Binder variants against a Nonomuraea acyl-CoA thioesterase

The target is an acyl-CoA thioesterase from Nonomuraea: MVRFADIDSLGHVNNVRFLDYLEDARFEMFHLDPHRAGDGPFSSLVVAKHEIEYRRPLDFRAEPVRVETWVTEIRAVRFTLEHQILDDHDLYVTARSVIVAYDVKRGAPRRLNEDELAYLKRFAE

The starting binder, and first template, is a 73-residue minibinder: SPPAGYYGVANGTLVLYNDDADPAARIAFRRYQIRAAREIIRDLEEAADPDQDDIAYFKGLLAQLERRLAALQ

Structure prediction before any mutation:
Amino acid sequence: MVRFADIDSLGHVNNVRFLDYLEDARFEMFHLDPHRAGDGPFSSLVVAKHEIEYRRPLDFRAEPVRVETWVTEIRAVRFTLEHQILDDHDLYVTARSVIVAYDVKRGAPRRLNEDELAYLKRFAE
Amino acid sequence: SPPAGYYGVANGTLVLYNDDADPAARIAFRRYQIRAAREIIRDLEEAADPDQDDIAYFKGLLAQLERRLAALQ
């Protein structure tokens, strides 16, 4: 007798979907938004660590949910992102990601350049 | 108002709207991402001194986005 994993059958958003939301926010922040700002997008970024907390189930619904993303820490070769998935009523997911800038030719971490640092500081705090 | 899947920046926070209940909106958002990635690649290729590592990086991202769109259809 199976007693189990019916969470998706209960009309909730699957946890895999939240990962897609977070990835979409990172793509927008690192690649599309900087490109539109005229400095070119970040290149060769690697996610070194990803922590996710599923705080509340999200039911399927007509209203969009929003993903808010900002920077909480900037180091010489890495920075930390904070994500929240929420609406006006509830907080569904929080996540923290450590991102490392990479030099493909050297196969090693690289320093964030001045333009990248200035861009990230727009989203700090 | 921007459509579902549109982004903005407010008070130092990037905000992206998503609509999991609307399959057509999900497909439209993926197509937007793909068009934008192709624009970035075109701009990189047309630069005075094209960076082949950057071009390859974004071509990899484009391929991933295309696979994700195919999975929705």

All structures and binding outcomes here are computed predictions, untested by experiment.

What happens if the binder changes G to V at position 12, a loop residue grazing target W70, R122 and F123, and Q to L at position 33, which hydrogen-bonds to target D24 and touches F27 from helix 1? By the model, the candidate is less likely to bind. It has no reliable pose, so contacts cannot show which mutation is responsible.

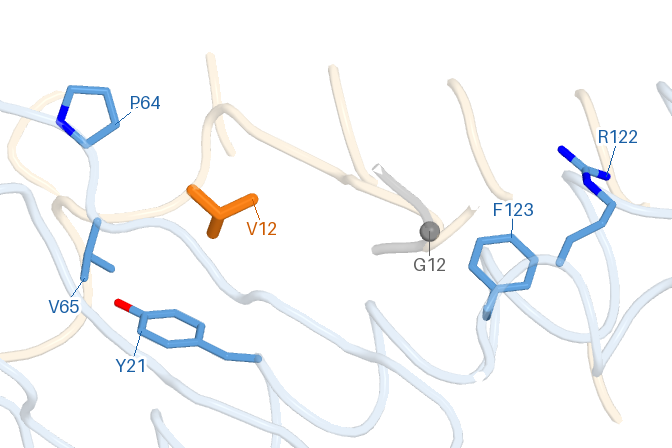
G to V at position 12, laid onto the template's pose, with the old side chain gray, the new orange, and target Y21, P64, V65, R122 and F123 blue. The close-ups each come from a single predicted structure, whose polar contacts are dashed; the text goes by what most predictions agree on, which may be fewer bonds.

What about G to Y at position 12, with Y to L at position 57 in helix 2, where tyrosine hydrogen-bonds to target H31 and touches S43 and S44? Predicted binding becomes less likely. In a shifted pose, Y12 reaches target E28, M29, D33, T69 and F123, while L57 keeps only target S43. Losing H31 may outweigh the gains, though the mutations are not separated.

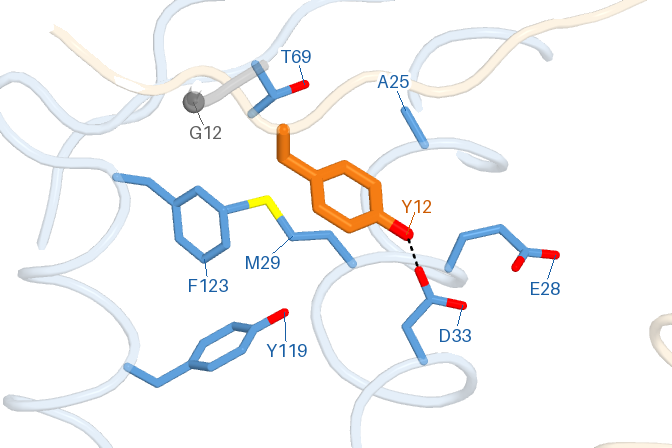
G to Y at position 12, among target E28, M29, D33, T69 and F123.

Binder D20, in a loop, forms a salt bridge with target R17 and a hydrogen bond with Y21, while binder A37 brushes target F27. What follows from D to S at position 20 and A to V at position 37? The model finds binding about as likely, and the template stays. Both new side chains only skim the target, suggesting that the aspartate's bonds are dispensable in this pose.

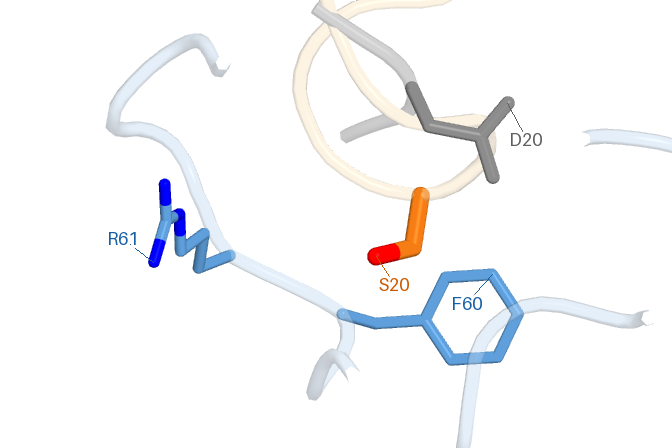
D to S at position 20, near target F60 and R61.

How does the binder fare with two loop mutations, V to F at position 9, which touches target F123, and Y to P at position 17, which touches target R66? It is more likely to bind, by the model, and becomes the template. F9 lies against target E28, M29 and D33, while P17 makes little contact. The backbone bond to target T69 passes from binder L14 to G12, suggesting that the strand pairing has slipped along. Either mutation could drive the gain.

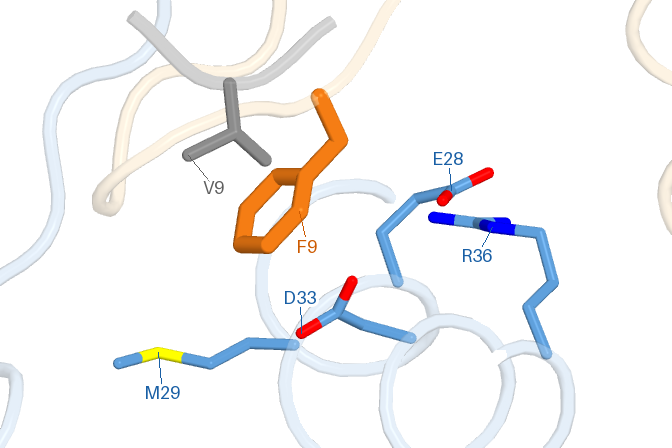
V to F at position 9, beside target E28, M29, D33 and R36.

With that ring against target E28, M29 and D33, what does F to L at position 9 do? It lowers the modelled likelihood of binding. L9 holds no lasting contact, so this patch probably needs the reach and broad face of the ring.

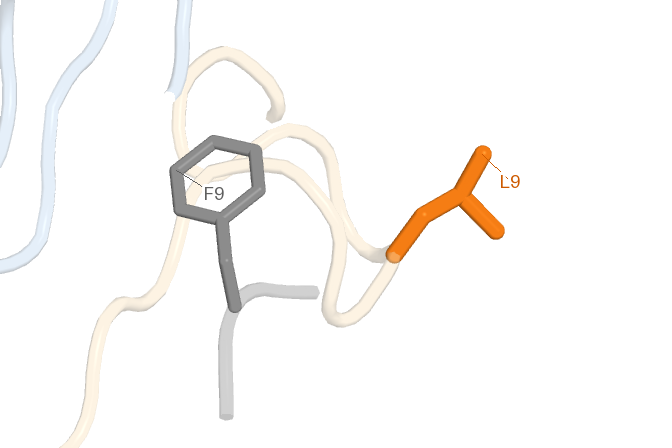
F to L at position 9, with no target residue close enough to draw.

Binder Y57 touches target S43 and S44 and hydrogen-bonds to H31 and the L45 backbone. What comes of Y to K at position 57? The candidate is less likely to bind, by the model. K57 merely grazes target P41 and F42. A flexible, charged chain apparently cannot replace a ring that offers both a flat surface and a hydroxyl.

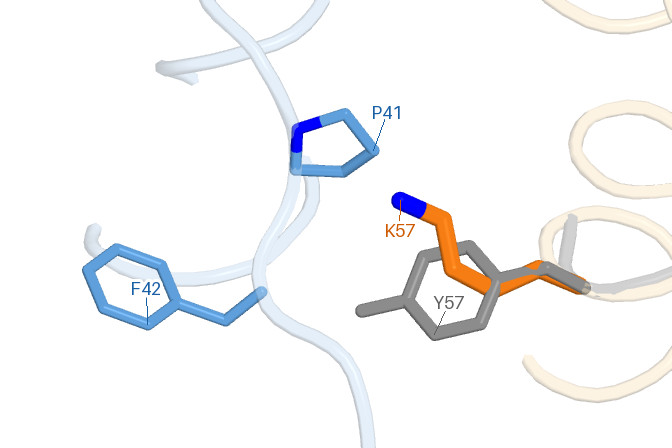
Y to K at position 57, near target P41 and F42.

In helix 2, binder R68 forms salt bridges with target D20, E23 and D24. What does R to K at position 68 bring? Binding is predicted to be more likely, and the mutation joins the template. K68 retains target D20 and E23, while binder R30 gains a bridge to target D20. The smaller cation may let the two share this acidic patch better.

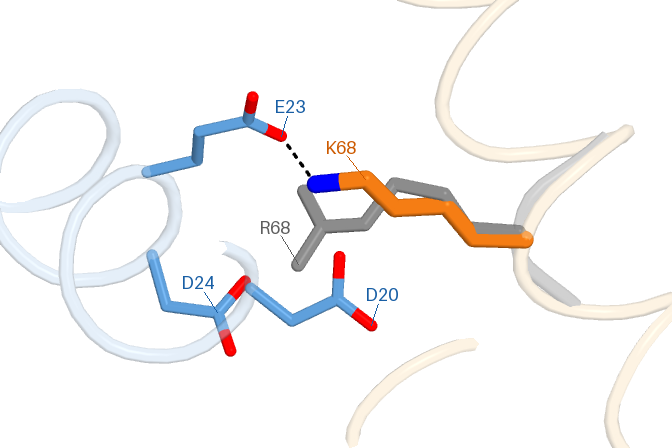
R to K at position 68, facing target D20, E23 and D24.

What of A to G at position 36, where a helix 1 methyl group rests on target L32? The model rates this candidate more likely to bind, making it the template. G36 scarcely meets L32, but binder Y32 gains a hydrogen bond to target E28, and binder I40 reaches target P41. Glycine usually destabilizes helices, yet here it may let its neighbours settle closer.

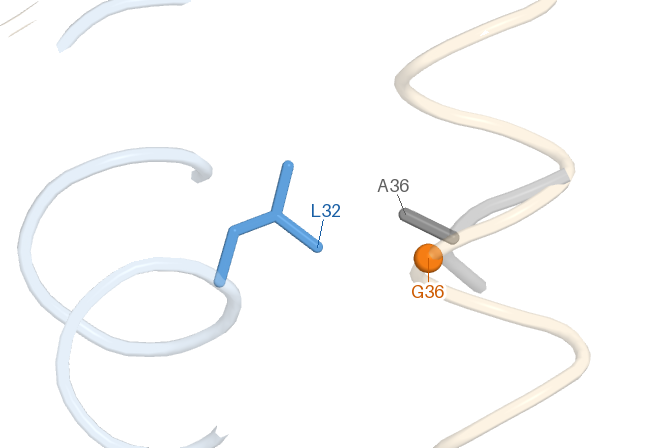
A to G at position 36, beside target L32.

On the binder's strand, T13 lies against target R66 and E68. How does T to Y at position 13 fare? It leaves the binder less likely to bind, by the model. The pose moves, Y13 finds no stable partner, and binder G12 loses its backbone bond to target T69. The compact, strand-favoring threonine probably helps keep the pairing aligned.

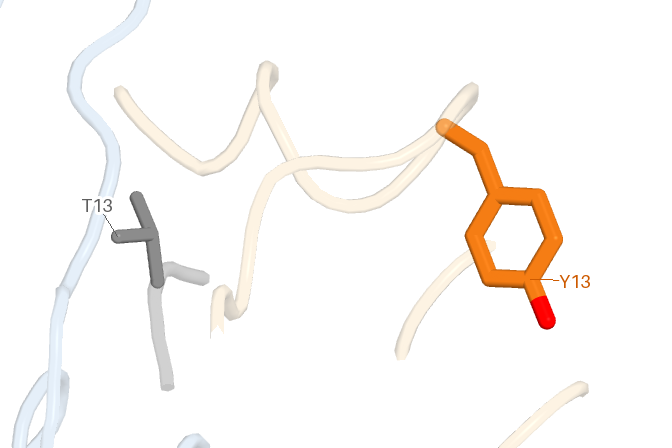
T to Y at position 13, with no target residue close enough to draw.

What results from D to E at position 20, which contacts target R17 and F60, plus F to L at position 58, which meets target H31 and P41 from helix 2? The predicted chance of binding falls. E20 keeps the aspartate's partners, whereas L58 hardly reaches target H31. Lost aromatic packing is a plausible cause, though neither mutation is tested alone.

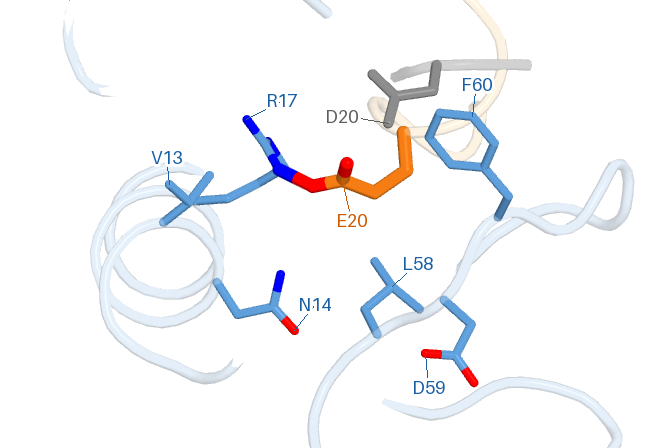
D to E at position 20, near target R17, L58, D59 and F60.

Binder D19 and D20 both form salt bridges with target R17. What happens with D to R at position 19 and D to S at position 20? The model judges binding less likely. R19 still touches target Y21 but brings positive charge near R17, and S20 disengages. Replacing attraction with repulsion probably contributes.

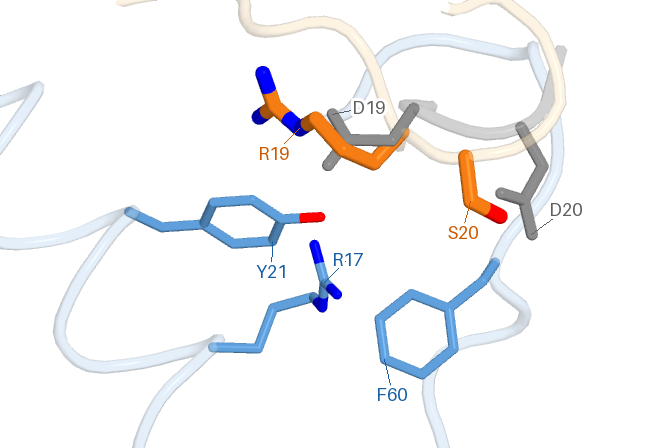
D to R at position 19 and D to S at position 20, with target R17, Y21 and F60.

In helix 2, binder D53 touches target V104 and pairs with the charge of K105. What does D to N at position 53 change? The candidate is about as likely to bind, by the model, and is not kept. N53 retains V104 without the salt bridge, which therefore seems to add little.

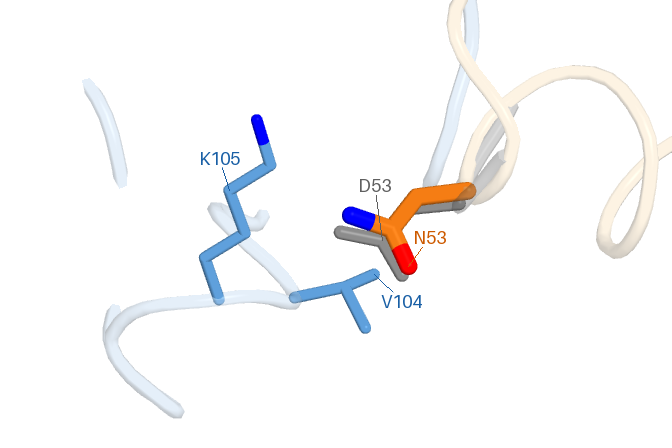
D to N at position 53, beside target V104 and K105.

How about L to Q at position 16, a strand residue against target Y21 and backbone-bonded to V65, with L to I at position 61, which touches target F27 and H31? Predicted binding is about as likely, so the template stands. Q16 preserves the leucine's contacts, perhaps because backbone pairing tolerates different side chains, while I61 keeps only target F27.

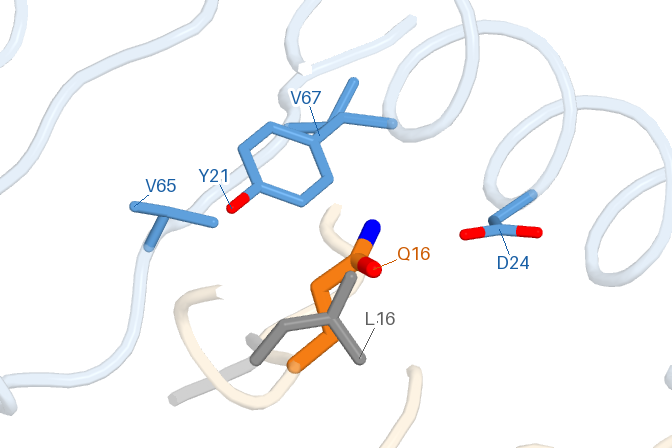
L to Q at position 16, among target Y21, D24, V65 and V67.

What follows K to M at position 68, where lysine bridges to target D20 and E23? This candidate is far less likely to bind, by the model. M68 touches target D20 without any salt bridge, and binder R30 loses its own bridge to that residue. Methionine is close to lysine in size, so the missing charge is the likely cause.

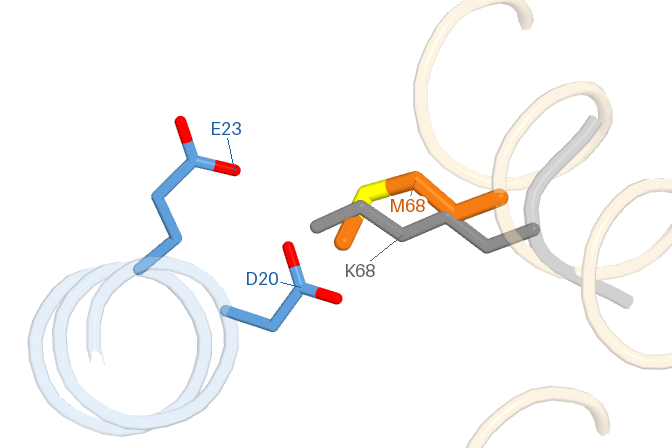
K to M at position 68, facing target D20 and E23.

Binder N18 hydrogen-bonds to the target's D59 backbone, and binder Y32 to target E28 and R36. What do N to A at position 18 and Y to W at position 32 do? Together they make predicted binding less likely. A18 touches target P64 and W32 leans on target R36, but the hydrogen bonds are gone. Either loss could matter.

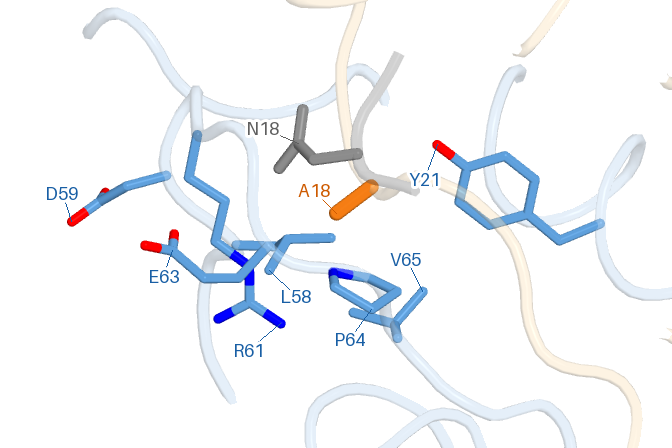
N to A at position 18, near target Y21, D59, E63 and P64.

And N to D at position 18 alone, starting from that same bond to target D59? The modelled likelihood of binding holds about level, and the template is unchanged. D18 instead forms a salt bridge with target R17, apparently an even trade.

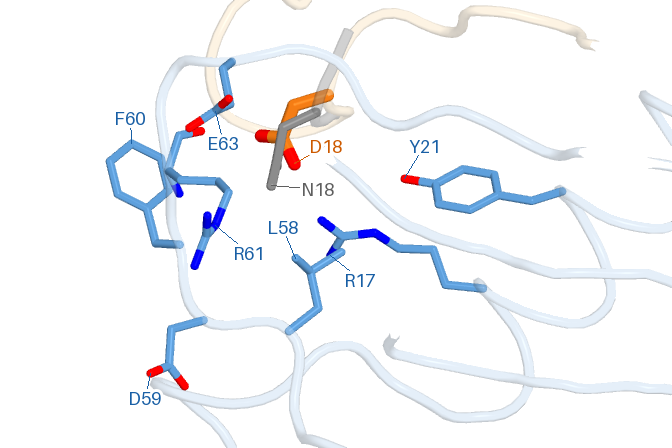
N to D at position 18, near target R17, Y21, D59 and F60.

What does D to H at position 53 do, where aspartate meets target V104 and K105? The model finds binding about equally likely, so aspartate stays. H53 touches both without a salt bridge, again suggesting that negative charge is optional here.

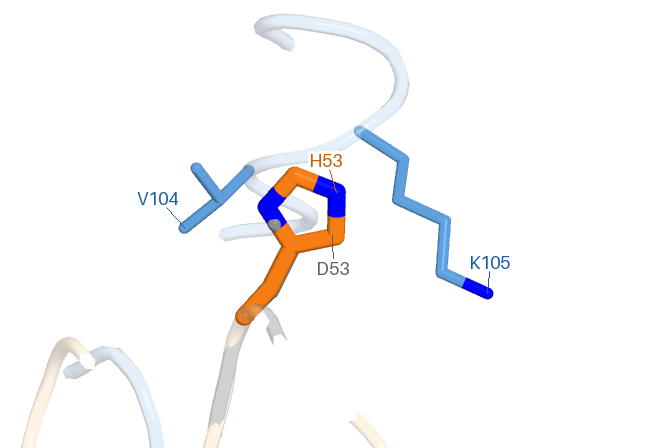
D to H at position 53, beside target V104 and K105.

What about I to V at position 40, which contacts target H31, H35 and P41, with D to H at position 51, a loop residue grazing target K105? The candidate is about as likely to bind, by the model, and is not adopted. V40 keeps only target H35 and H51 has no lasting partner, so the lost contacts seem to carry little weight.

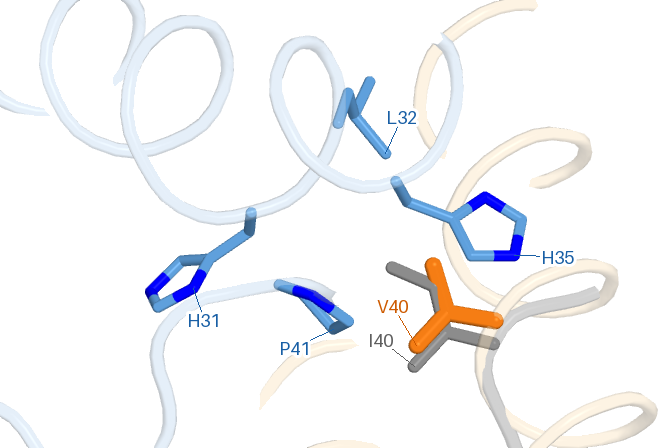
I to V at position 40, near target H31, L32, H35 and P41.

The best design carries V to F at position 9, Y to P at position 17, A to G at position 36 and R to K at position 68. By the model, it is far more likely to bind than the start, and its interface is confidently predicted.

Its sequence is: SPPAGYYGFANGTLVLPNDDADPAARIAFRRYQIRGAREIIRDLEEAADPDQDDIAYFKGLLAQLERKLAALQ

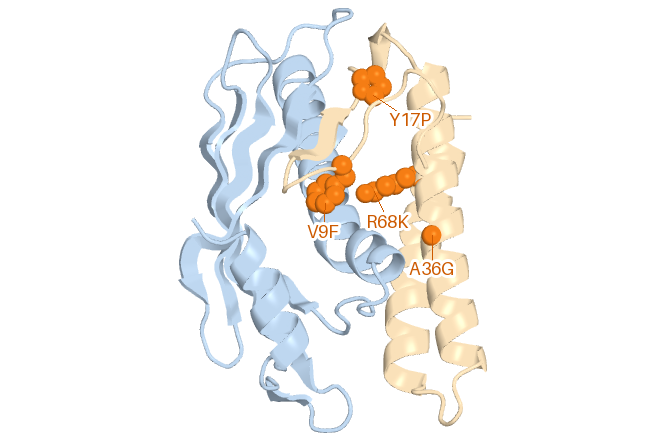
The final complex, with the target pale blue, the binder pale orange and side chains that differ from the start as orange spheres.

The predictions favor a binder that pairs its backbone at positions 12, 14 and 16 with target T69, V67 and V65, with threonine rather than tyrosine at 13. They favor phenylalanine at 9 against target E28, M29 and D33, tyrosine at 57 against target H31, and glycine at 36 beside target L32. Positive charge at 68, preferably lysine, appears especially important opposite target D20 and E23.

Less certainly, because the evidence comes from paired mutations, they favor binder P17, D19, Y32, Q33 and F58. Binder positions 16, 18, 40, 51, 53 and 61 allow some variation. The changes to avoid, by the model, are removing the rings at 9 or 57, neutralizing 68 and, probably, placing positive charge beside target R17.